Researcher: The starting design is a minibinder of 87 residues, aimed at the vertebrate protein FAM72A.

Target: MSTSNFKNKCVTQINCIYCDSLLCTRGMKAVLLADTEIELFSTDIPPNRTVDFVASCYSTESCKCKLRDIACLKCFHLLLSVSLSGSFYTFSGNVVGYHVVAPCKPCLLSCNNGHFWMFNSDSVSTINRVDATGQNLLLWGDLPELEESDEESLESLSEEEYLR

Starting binder: LEGLSPRERRELRRELRKAARRELVRRKQPRLEELYDEYQANGGRLPPEKEEEMRRLLEELGRIIAGEVEEEELEEALRAAIERARQ

Predicted structure:
């Protein structure tokens, strides 16, 4: 992949700002190419034990990518649907970001780091991780290659949406 | 904000606003959880005054998490968060 420019980026730990629960240990600070004022943290590992999907999939005005918001699983117990006096009220816990469920072809071809899990910088707190010595920042180039869950999804590897 | 790069100033403001939102949620979440537990324990029912309280909390928390909070309220919440940290 053309991700060699990212090997010197710090690896970040990402926590929910409200409950401090650990969301992800493999974050990468990024900015949205369409608007560099929007700061995100992306990751290559599905955070499936720390977040859950909320609401329905949607697309943005700018492209046909299929997105779905993700919320902190610990705060998720505040995802309530209640009936009060005959009206339904729904409360979503802390939405922390989104997943690119199906990237459109133009966005897939222009994706710089190949990550499809995004955390909004406004909804999380982050800490740059250090290496095993405690003396140096942990960098993306220092990480071992990711294998386990990618192999289990290899049966759909021929589909374009599994390209980074 | 003086002596910081534009990016550093933006990052500091973002962190301060996050701390303020955290404080606002901290104030309201425990009561909402109490009402929800009572609601579930009573088979989806609450007395009318508690129903209204729960509805108000749900609307307020939704607004706070969506970032729809006025600047004055955020500044007050930030001061309160700082004072709590000193205790």
């Amino acid at each position: 992949m053309s991700t060699s420019n990212f090997k010197n980026k710090c690896v970040t730990q990402i926590n929910c700002i409200y409950c401090d629960s650990l969301l992800c240990t493999r974050g990468m600070k990024a900015v949205l190419l369409a608007d560099t004022e929007i700061e995100l943290f992306s990751t290559d590992i599905p955070p499936n034990r720390t977040v859950d999907f909320v609401a329905s999939c949607y697309s943005t005005e700018s492209c046909k990518c299929k997105l779905r918001d993700i919320a902190c699983l610990k705060c998720f117990h505040l995802l309530l649907s209640v009936s009060l006096s005959g009206s339904f009220y729904t409360f979503s816990g802390n939405v922390v970001g989104y997943h690119v469920v199906a990237p459109c072809k133009p966005c897939l071809l222009s994706c710089n780091n190949g990550h499809f899990w995004m955390f909004n910088s406004d909804s999380v707190s982050t800490i740059n991780r250090v290496d095993a010595t405690g003396q140096n920042l942990l960098l993306w180039g220092d990480l071992p290659e990711l294998e386990e869950s990618d192999e289990e999804s290899l049966e759909s590897l021929s589909e374009e949406e599994y390209l980074r | 904000l003086e002596g910081l790069s534009p990016r550093e100033r933006r990052e500091l403001r973002r962190e301060l606003r996050k701390a303020a939102r955290r404080e606002l949620v901290r104030r309201k979440q425990p009561r909402l959880e109490e009402l929800y537990d009572e609601y579930q324990a009573n088979g989806g029912r609450l007395p009318p005054e508690k129903e209204e309280e729960m509805r108000r909390l749900l609307e307020e928390l939704g607004r706070i998490i969506a970032g729809e909070v006025e600047e004055e309220e955020l500044e007050e919440a930030l001061r309160a968060a700082i004072e709590r940290a000193r205790q």

How does it sit?

Modeller: It binds through two helices in the model. On the first, R10, R14, K18, R21 and R22 meet target E37, S121, D122, V124, I17 and D20, while later residues rest on target Y18 and L78 to L84. The second lies along target L84, S85, Y89 and F91. Nothing here is measured: all structures and changes in binding are computed. Each round alters the best binder so far, the reference, and is compared with it.

Researcher: The first round is L32→R/E59→R/G62→W. L32 rests on target L80, while E59 and G62 only graze target Y89 and F91. What happens?

Modeller: It ranks far worse, with no reliable placement on the target, so the start remains the reference. A charge beside leucine or a bulky ring replacing glycine could be responsible.

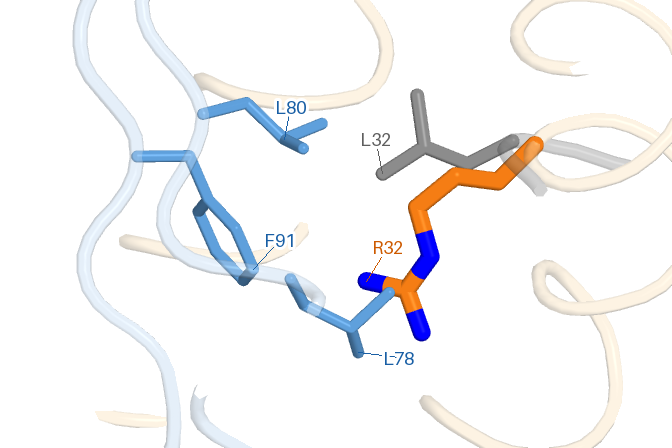
L32→R near target L78, L80 and F91, overlaid on the earlier pose, with the old side chain gray, the new one orange and target residues blue. In every panel, a dashed line is a polar contact in that particular model; the discussion ignores those that don't recur across predictions.

Researcher: What about V25→W/E33→D/E59→R? V25 lies against target Y18, E33 against target L78, and E59 brushes target Y89.

Modeller: Predicted affinity is about unchanged, and the swaps are not kept. W25 still meets target Y18, while D33 and R59 make no lasting contact. Position 25 apparently has room for a ring, and E59→R seems an unlikely cause of the previous loss.

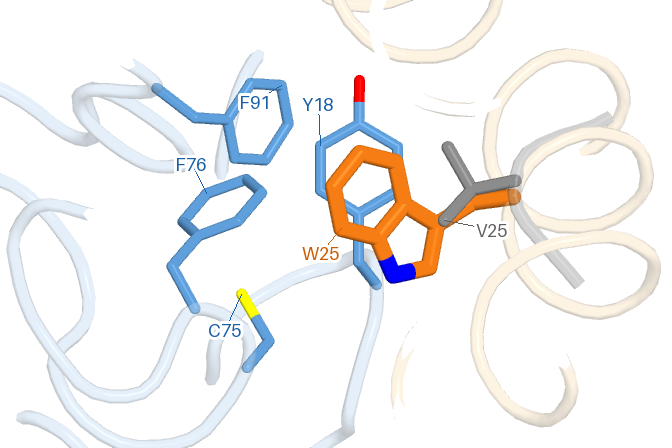
V25→W with target Y18, C75, F76 and F91.

Researcher: Next is R22→Y/E51→V. R22 hydrogen-bonds to the backbone of target I17 and forms a salt bridge with target D20. E51 touches target L84 and hydrogen-bonds to target S85.

Modeller: That brings a large predicted loss and an uncertain pose. Tyrosine lacks arginine's charge and valine's side chain cannot hydrogen-bond, so either swap could remove a polar anchor.

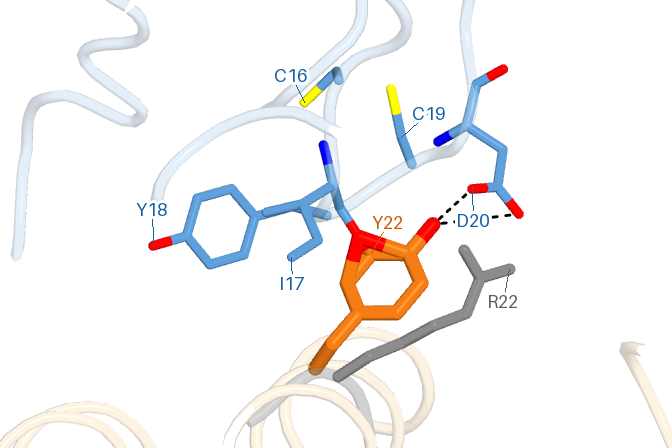
R22→Y beside target I17, Y18 and D20.

Researcher: And K18→N/R22→M/V25→F? K18 lies against target I17 and D122 and bonds to the backbone of target S121 and V124. R22 holds target I17 and D20, and V25 touches target Y18.

Modeller: It is predicted to bind far worse, without a dependable pose. Since position 25 accepts tryptophan, I suspect the removal of the two long, positive side chains.

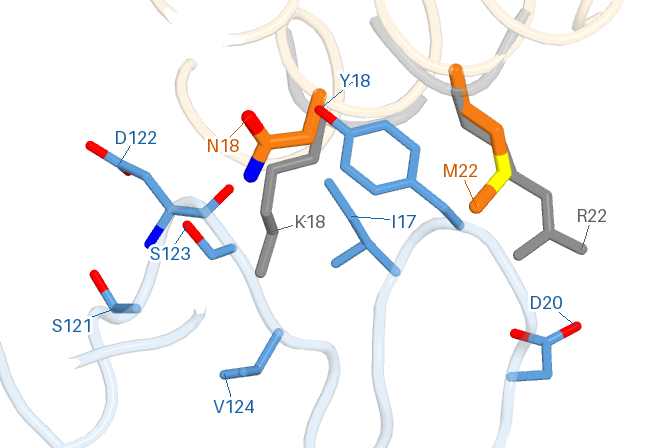
K18→N/R22→M near target I17, D20, S121 and V124, overlaid on the earlier pose.

Researcher: How does R10→Q/E59→Q fare? R10 has a salt bridge to target E37, and E59 is at the edge of target Y89.

Modeller: The ranking hardly moves, and the reference stays. Q10 has no persistent partner, Q59 still skims target Y89, and binder R14 loses its salt bridge to target D122. Those charge pairs look dispensable, perhaps because water competes for them.

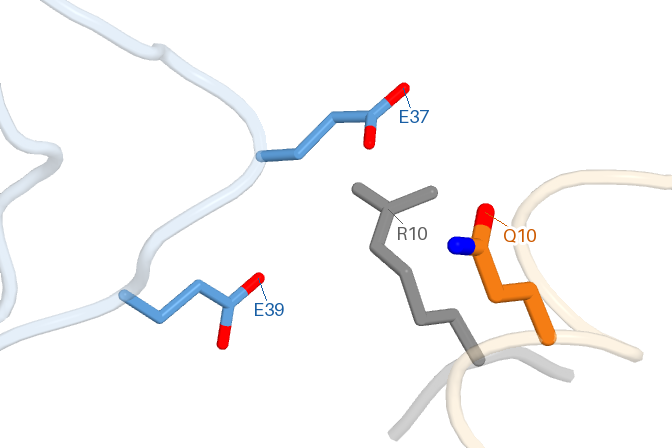
R10→Q with target E37 and E39.

Researcher: Now R22→M/L32→M/Y39→N. R22 bonds to target I17 and D20, and L32 touches target L80. Y39 covers target V82 and L84 and bonds to the backbone of target S83.

Modeller: Predicted affinity decreases sharply, and no clear pose emerges. Methionine has length but cannot replace arginine's polar bonds, though the other swaps may contribute.

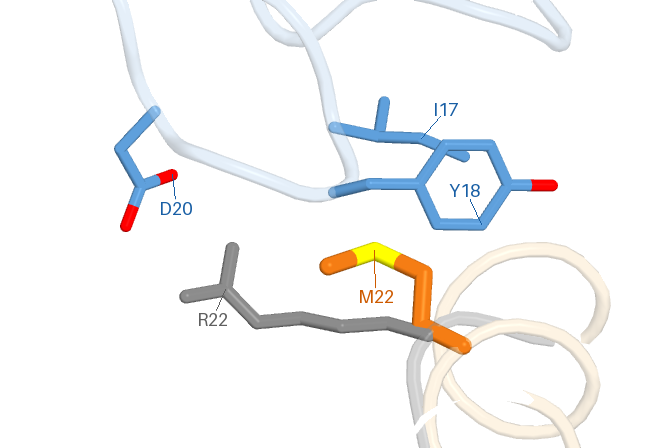
R22→M near target I17, Y18 and D20, overlaid on the earlier pose.

Researcher: Take R7→Y/R22→Y/Y36→V. R7 has no regular partner, R22 engages target I17 and D20, and Y36 leans on target L80 and V82.

Modeller: This ranks far worse, and its placement is unresolved. Valine may fall short of the hydrophobic patch, but the recurring suspect is the missing R22.

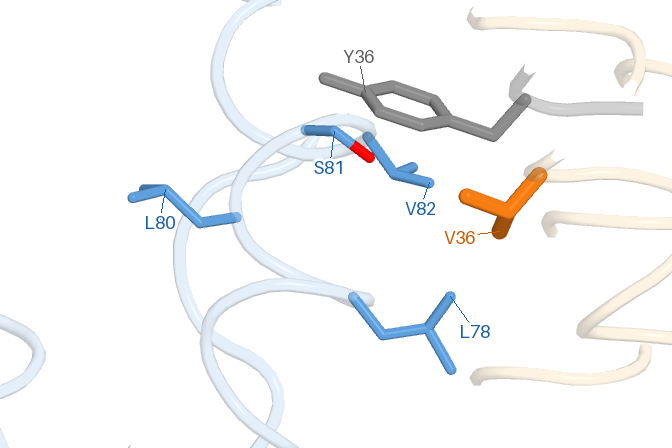
Y36→V with target L78, L80, S81 and V82.

Researcher: What comes of R22→S/E51→D? R22 reaches target I17 and D20, and E51 reaches target L84 and S85.

Modeller: A predicted loss, milder than the last, again with no trustworthy pose. Aspartate preserves the charge at 51, whereas serine gives up both charge and reach at 22, making it the likelier cause.

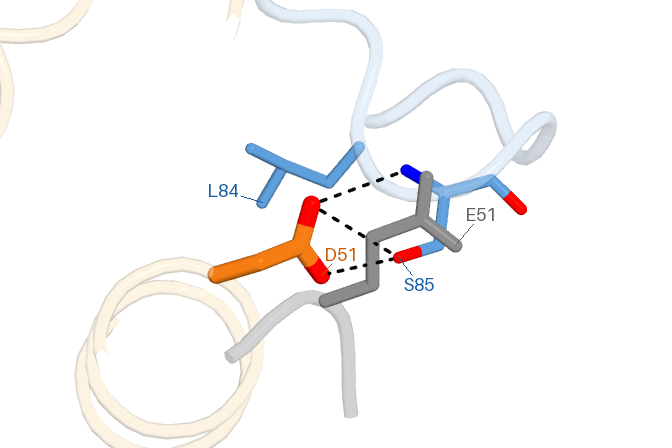
E51→D beside target L84 and S85.

Researcher: Then K18→A/R55→M. K18 sits among target I17, S121, D122 and V124, and R55 lies on target Y89.

Modeller: It is predicted to bind much worse and finds no settled position. Methionine could plausibly still lie on a ring, but alanine cannot offer lysine's hydrogen bonds to the target backbone.

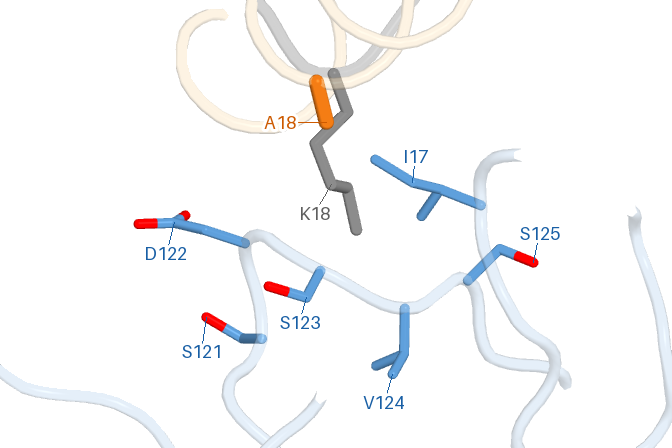
K18→A near target I17, S121, D122 and V124, overlaid on the earlier pose.

Researcher: What of R10→Y/R21→H? R10 pairs with target E37, and R21 bonds to the backbone of target D122.

Modeller: The predicted loss is large, with the pose in doubt. R10 can give way to glutamine, which points toward the shorter histidine missing the bond at 21, although a ring at 10 might also interfere.

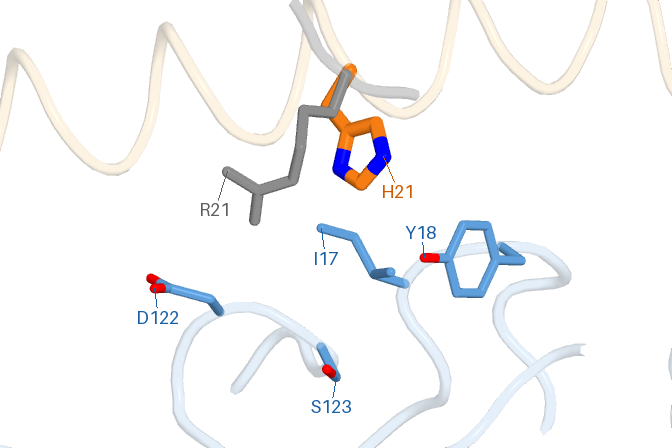
R21→H with target I17, Y18, D122 and S123.

Researcher: Next, V25→N/Y39→H. V25 touches target Y18, and Y39 spans target V82 to L84.

Modeller: Predicted affinity decreases steeply, and there is no convincing pose. Asparagine may be a poor partner for a ring that accepts valine or tryptophan, though histidine's share is unknown.

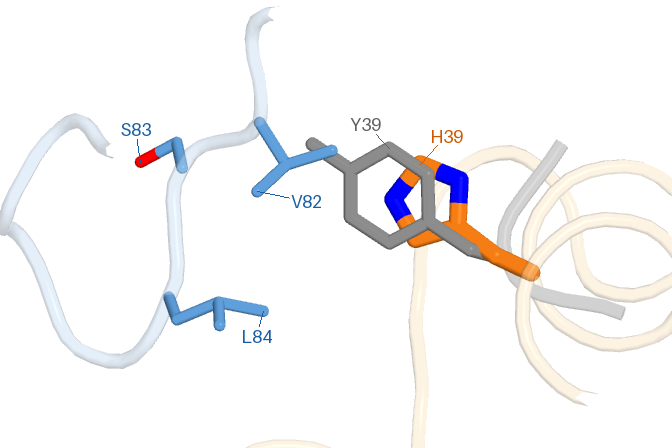
Y39→H near target V82, S83 and L84, overlaid on the earlier pose.

Researcher: And E11→L/Y36→K/Y39→N? E11 grazes target K29, Y36 meets target L80 and V82, and Y39 meets target V82 to L84.

Modeller: It ranks about level, so the reference is unchanged. L11 brushes target E39, N39 only skims target S81, and binder R55 leaves target Y89. K36 lies against target L78 and V82, presumably through its carbon chain. Neither tyrosine looks essential, which shifts suspicion in earlier rounds toward positions 22 and 25.

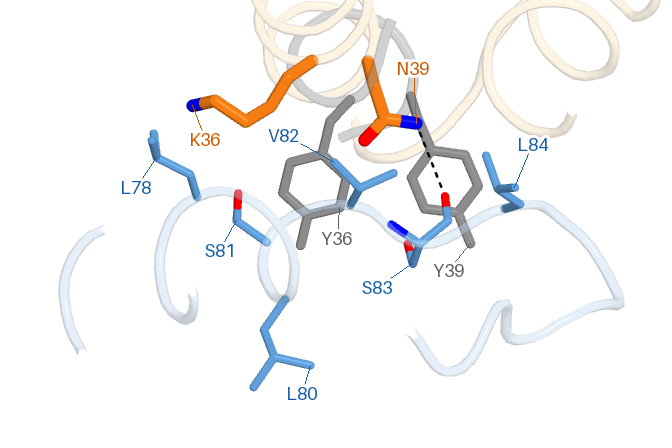
Y36→K/Y39→N along target L78 to L84.

Researcher: How about R14→Y/R55→V? R14 bonds to target S121 and pairs with target D122, while R55 rests on target Y89.

Modeller: It ranks worse, with no firm pose. The D122 and Y89 contacts have each lapsed before at little cost, so their loss doesn't readily explain this. Fitting a ring at 14 or a branched residue into the helix at 55 may be the difficulty.

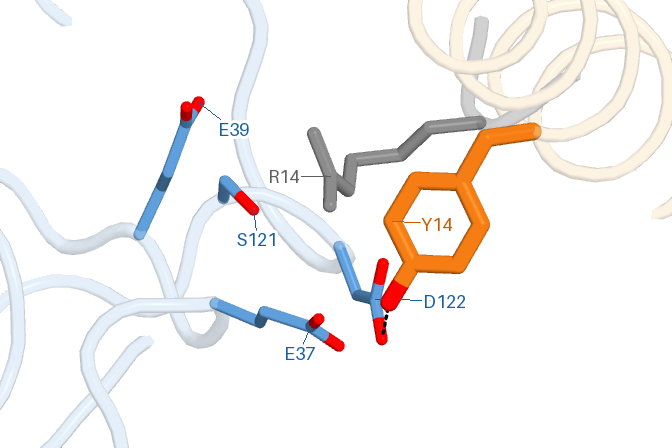
R14→Y with target E37, E39, S121 and D122.

Researcher: Now E51→D/I65→M. E51 contacts target L84 and S85, and I65 sits against target Y18 and F91.

Modeller: This is a large predicted gain and becomes the reference. D51 keeps its contacts and adds a hydrogen bond to the backbone of target S85. M65 keeps both rings and also reaches target G93, while binder K18 slips off target I17. The shorter acid may suit that loop, and flexible methionine may settle better against the rings, but neither can be credited alone. E51→D also appears in the loss with R22→S, which further implicates that serine.

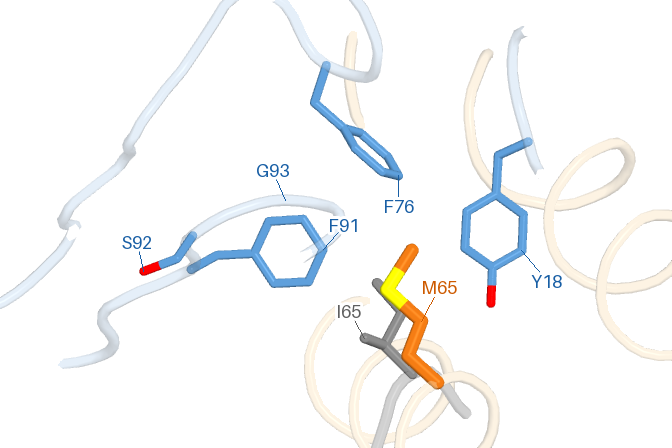
I65→M with target Y18, F76, F91, S92 and G93.

Researcher: From there, R7→D/K18→M/Q29→I. R7 is near the like charge of target K29, K18 touches target D122 and bonds to the backbone of target S121 and V124, and Q29 now has no stable contact.

Modeller: It is predicted to bind far worse and cannot be placed reliably, so the swaps are dropped. Any relief of repulsion at 7 is apparently outweighed. Methionine resembles lysine in length but, like asparagine and alanine, lacks its charged tip.

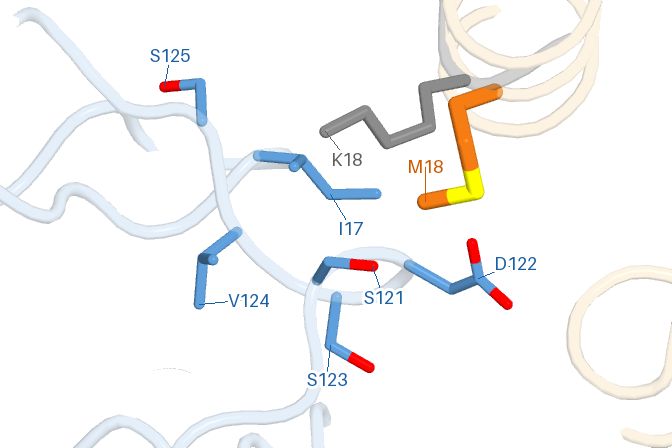
K18→M near target I17, S121, D122 and V124, overlaid on the earlier pose.

Researcher: And Q29→R/L32→A/G62→Q? In the reference, Q29 and G62 lack steady partners, and L32 just brushes target F91.

Modeller: Predicted affinity increases, and this becomes the reference. R29 hydrogen-bonds to the backbone of target Y18. Q62 lies against target F91 and S92 and bonds to the backbone of target S92 and G93, while A32 makes no lasting contact. Binder K18 regains target I17, and binder Y36 leaves target L80. Long polar side chains reaching the target backbone probably help, though the swaps are not tested separately.

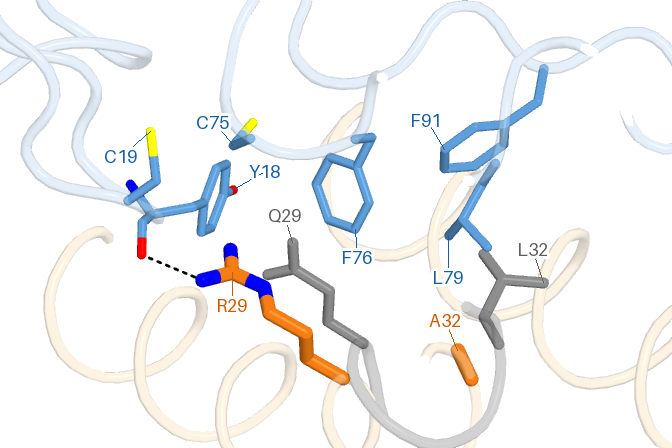
Q29→R/L32→A with target Y18, C19, F76 and F91.

Researcher: Which design is best overall?

Modeller: That last one, carrying Q29→R/L32→A/E51→D/G62→Q/I65→M. It ranks far better than the start, and its interface is predicted with confidence.

Final binder: LEGLSPRERRELRRELRKAARRELVRRKRPRAEELYDEYQANGGRLPPEKDEEMRRLLEELQRIMAGEVEEEELEEALRAAIERARQ

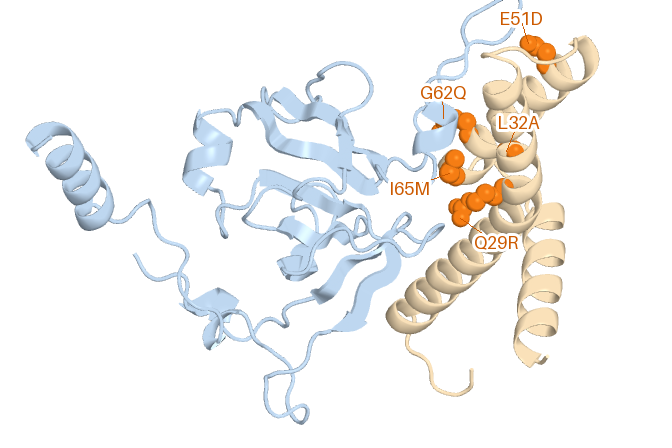
The final complex, with the target pale blue, the binder pale orange and side chains that differ from the start as orange spheres.

Researcher: What does this target want from a binder?

Modeller: The predictions favor long, positive side chains on the first helix: K18 for the backbone of target S121 and V124, R22 for target I17 and D20, and probably R21 and R14 around target D122. They favor hydrophobic cover for target Y18 and F91, from binder V25, L58, L61 and M65, and for target L84, from binder M54. They also favor polar groups that reach the target's loops: R29 to Y18, D51 to S85, and Q62 to S92 and G93.

Binder positions 10, 11, 32, 33, 36, 39 and 59 each accept some change. The predictions argue most against replacing K18 or R22, since every variant doing so ranks worse, and more tentatively against histidine at 21, asparagine at 25, tryptophan at 62 or arginine at 32. All of this is inferred from swaps made in combination.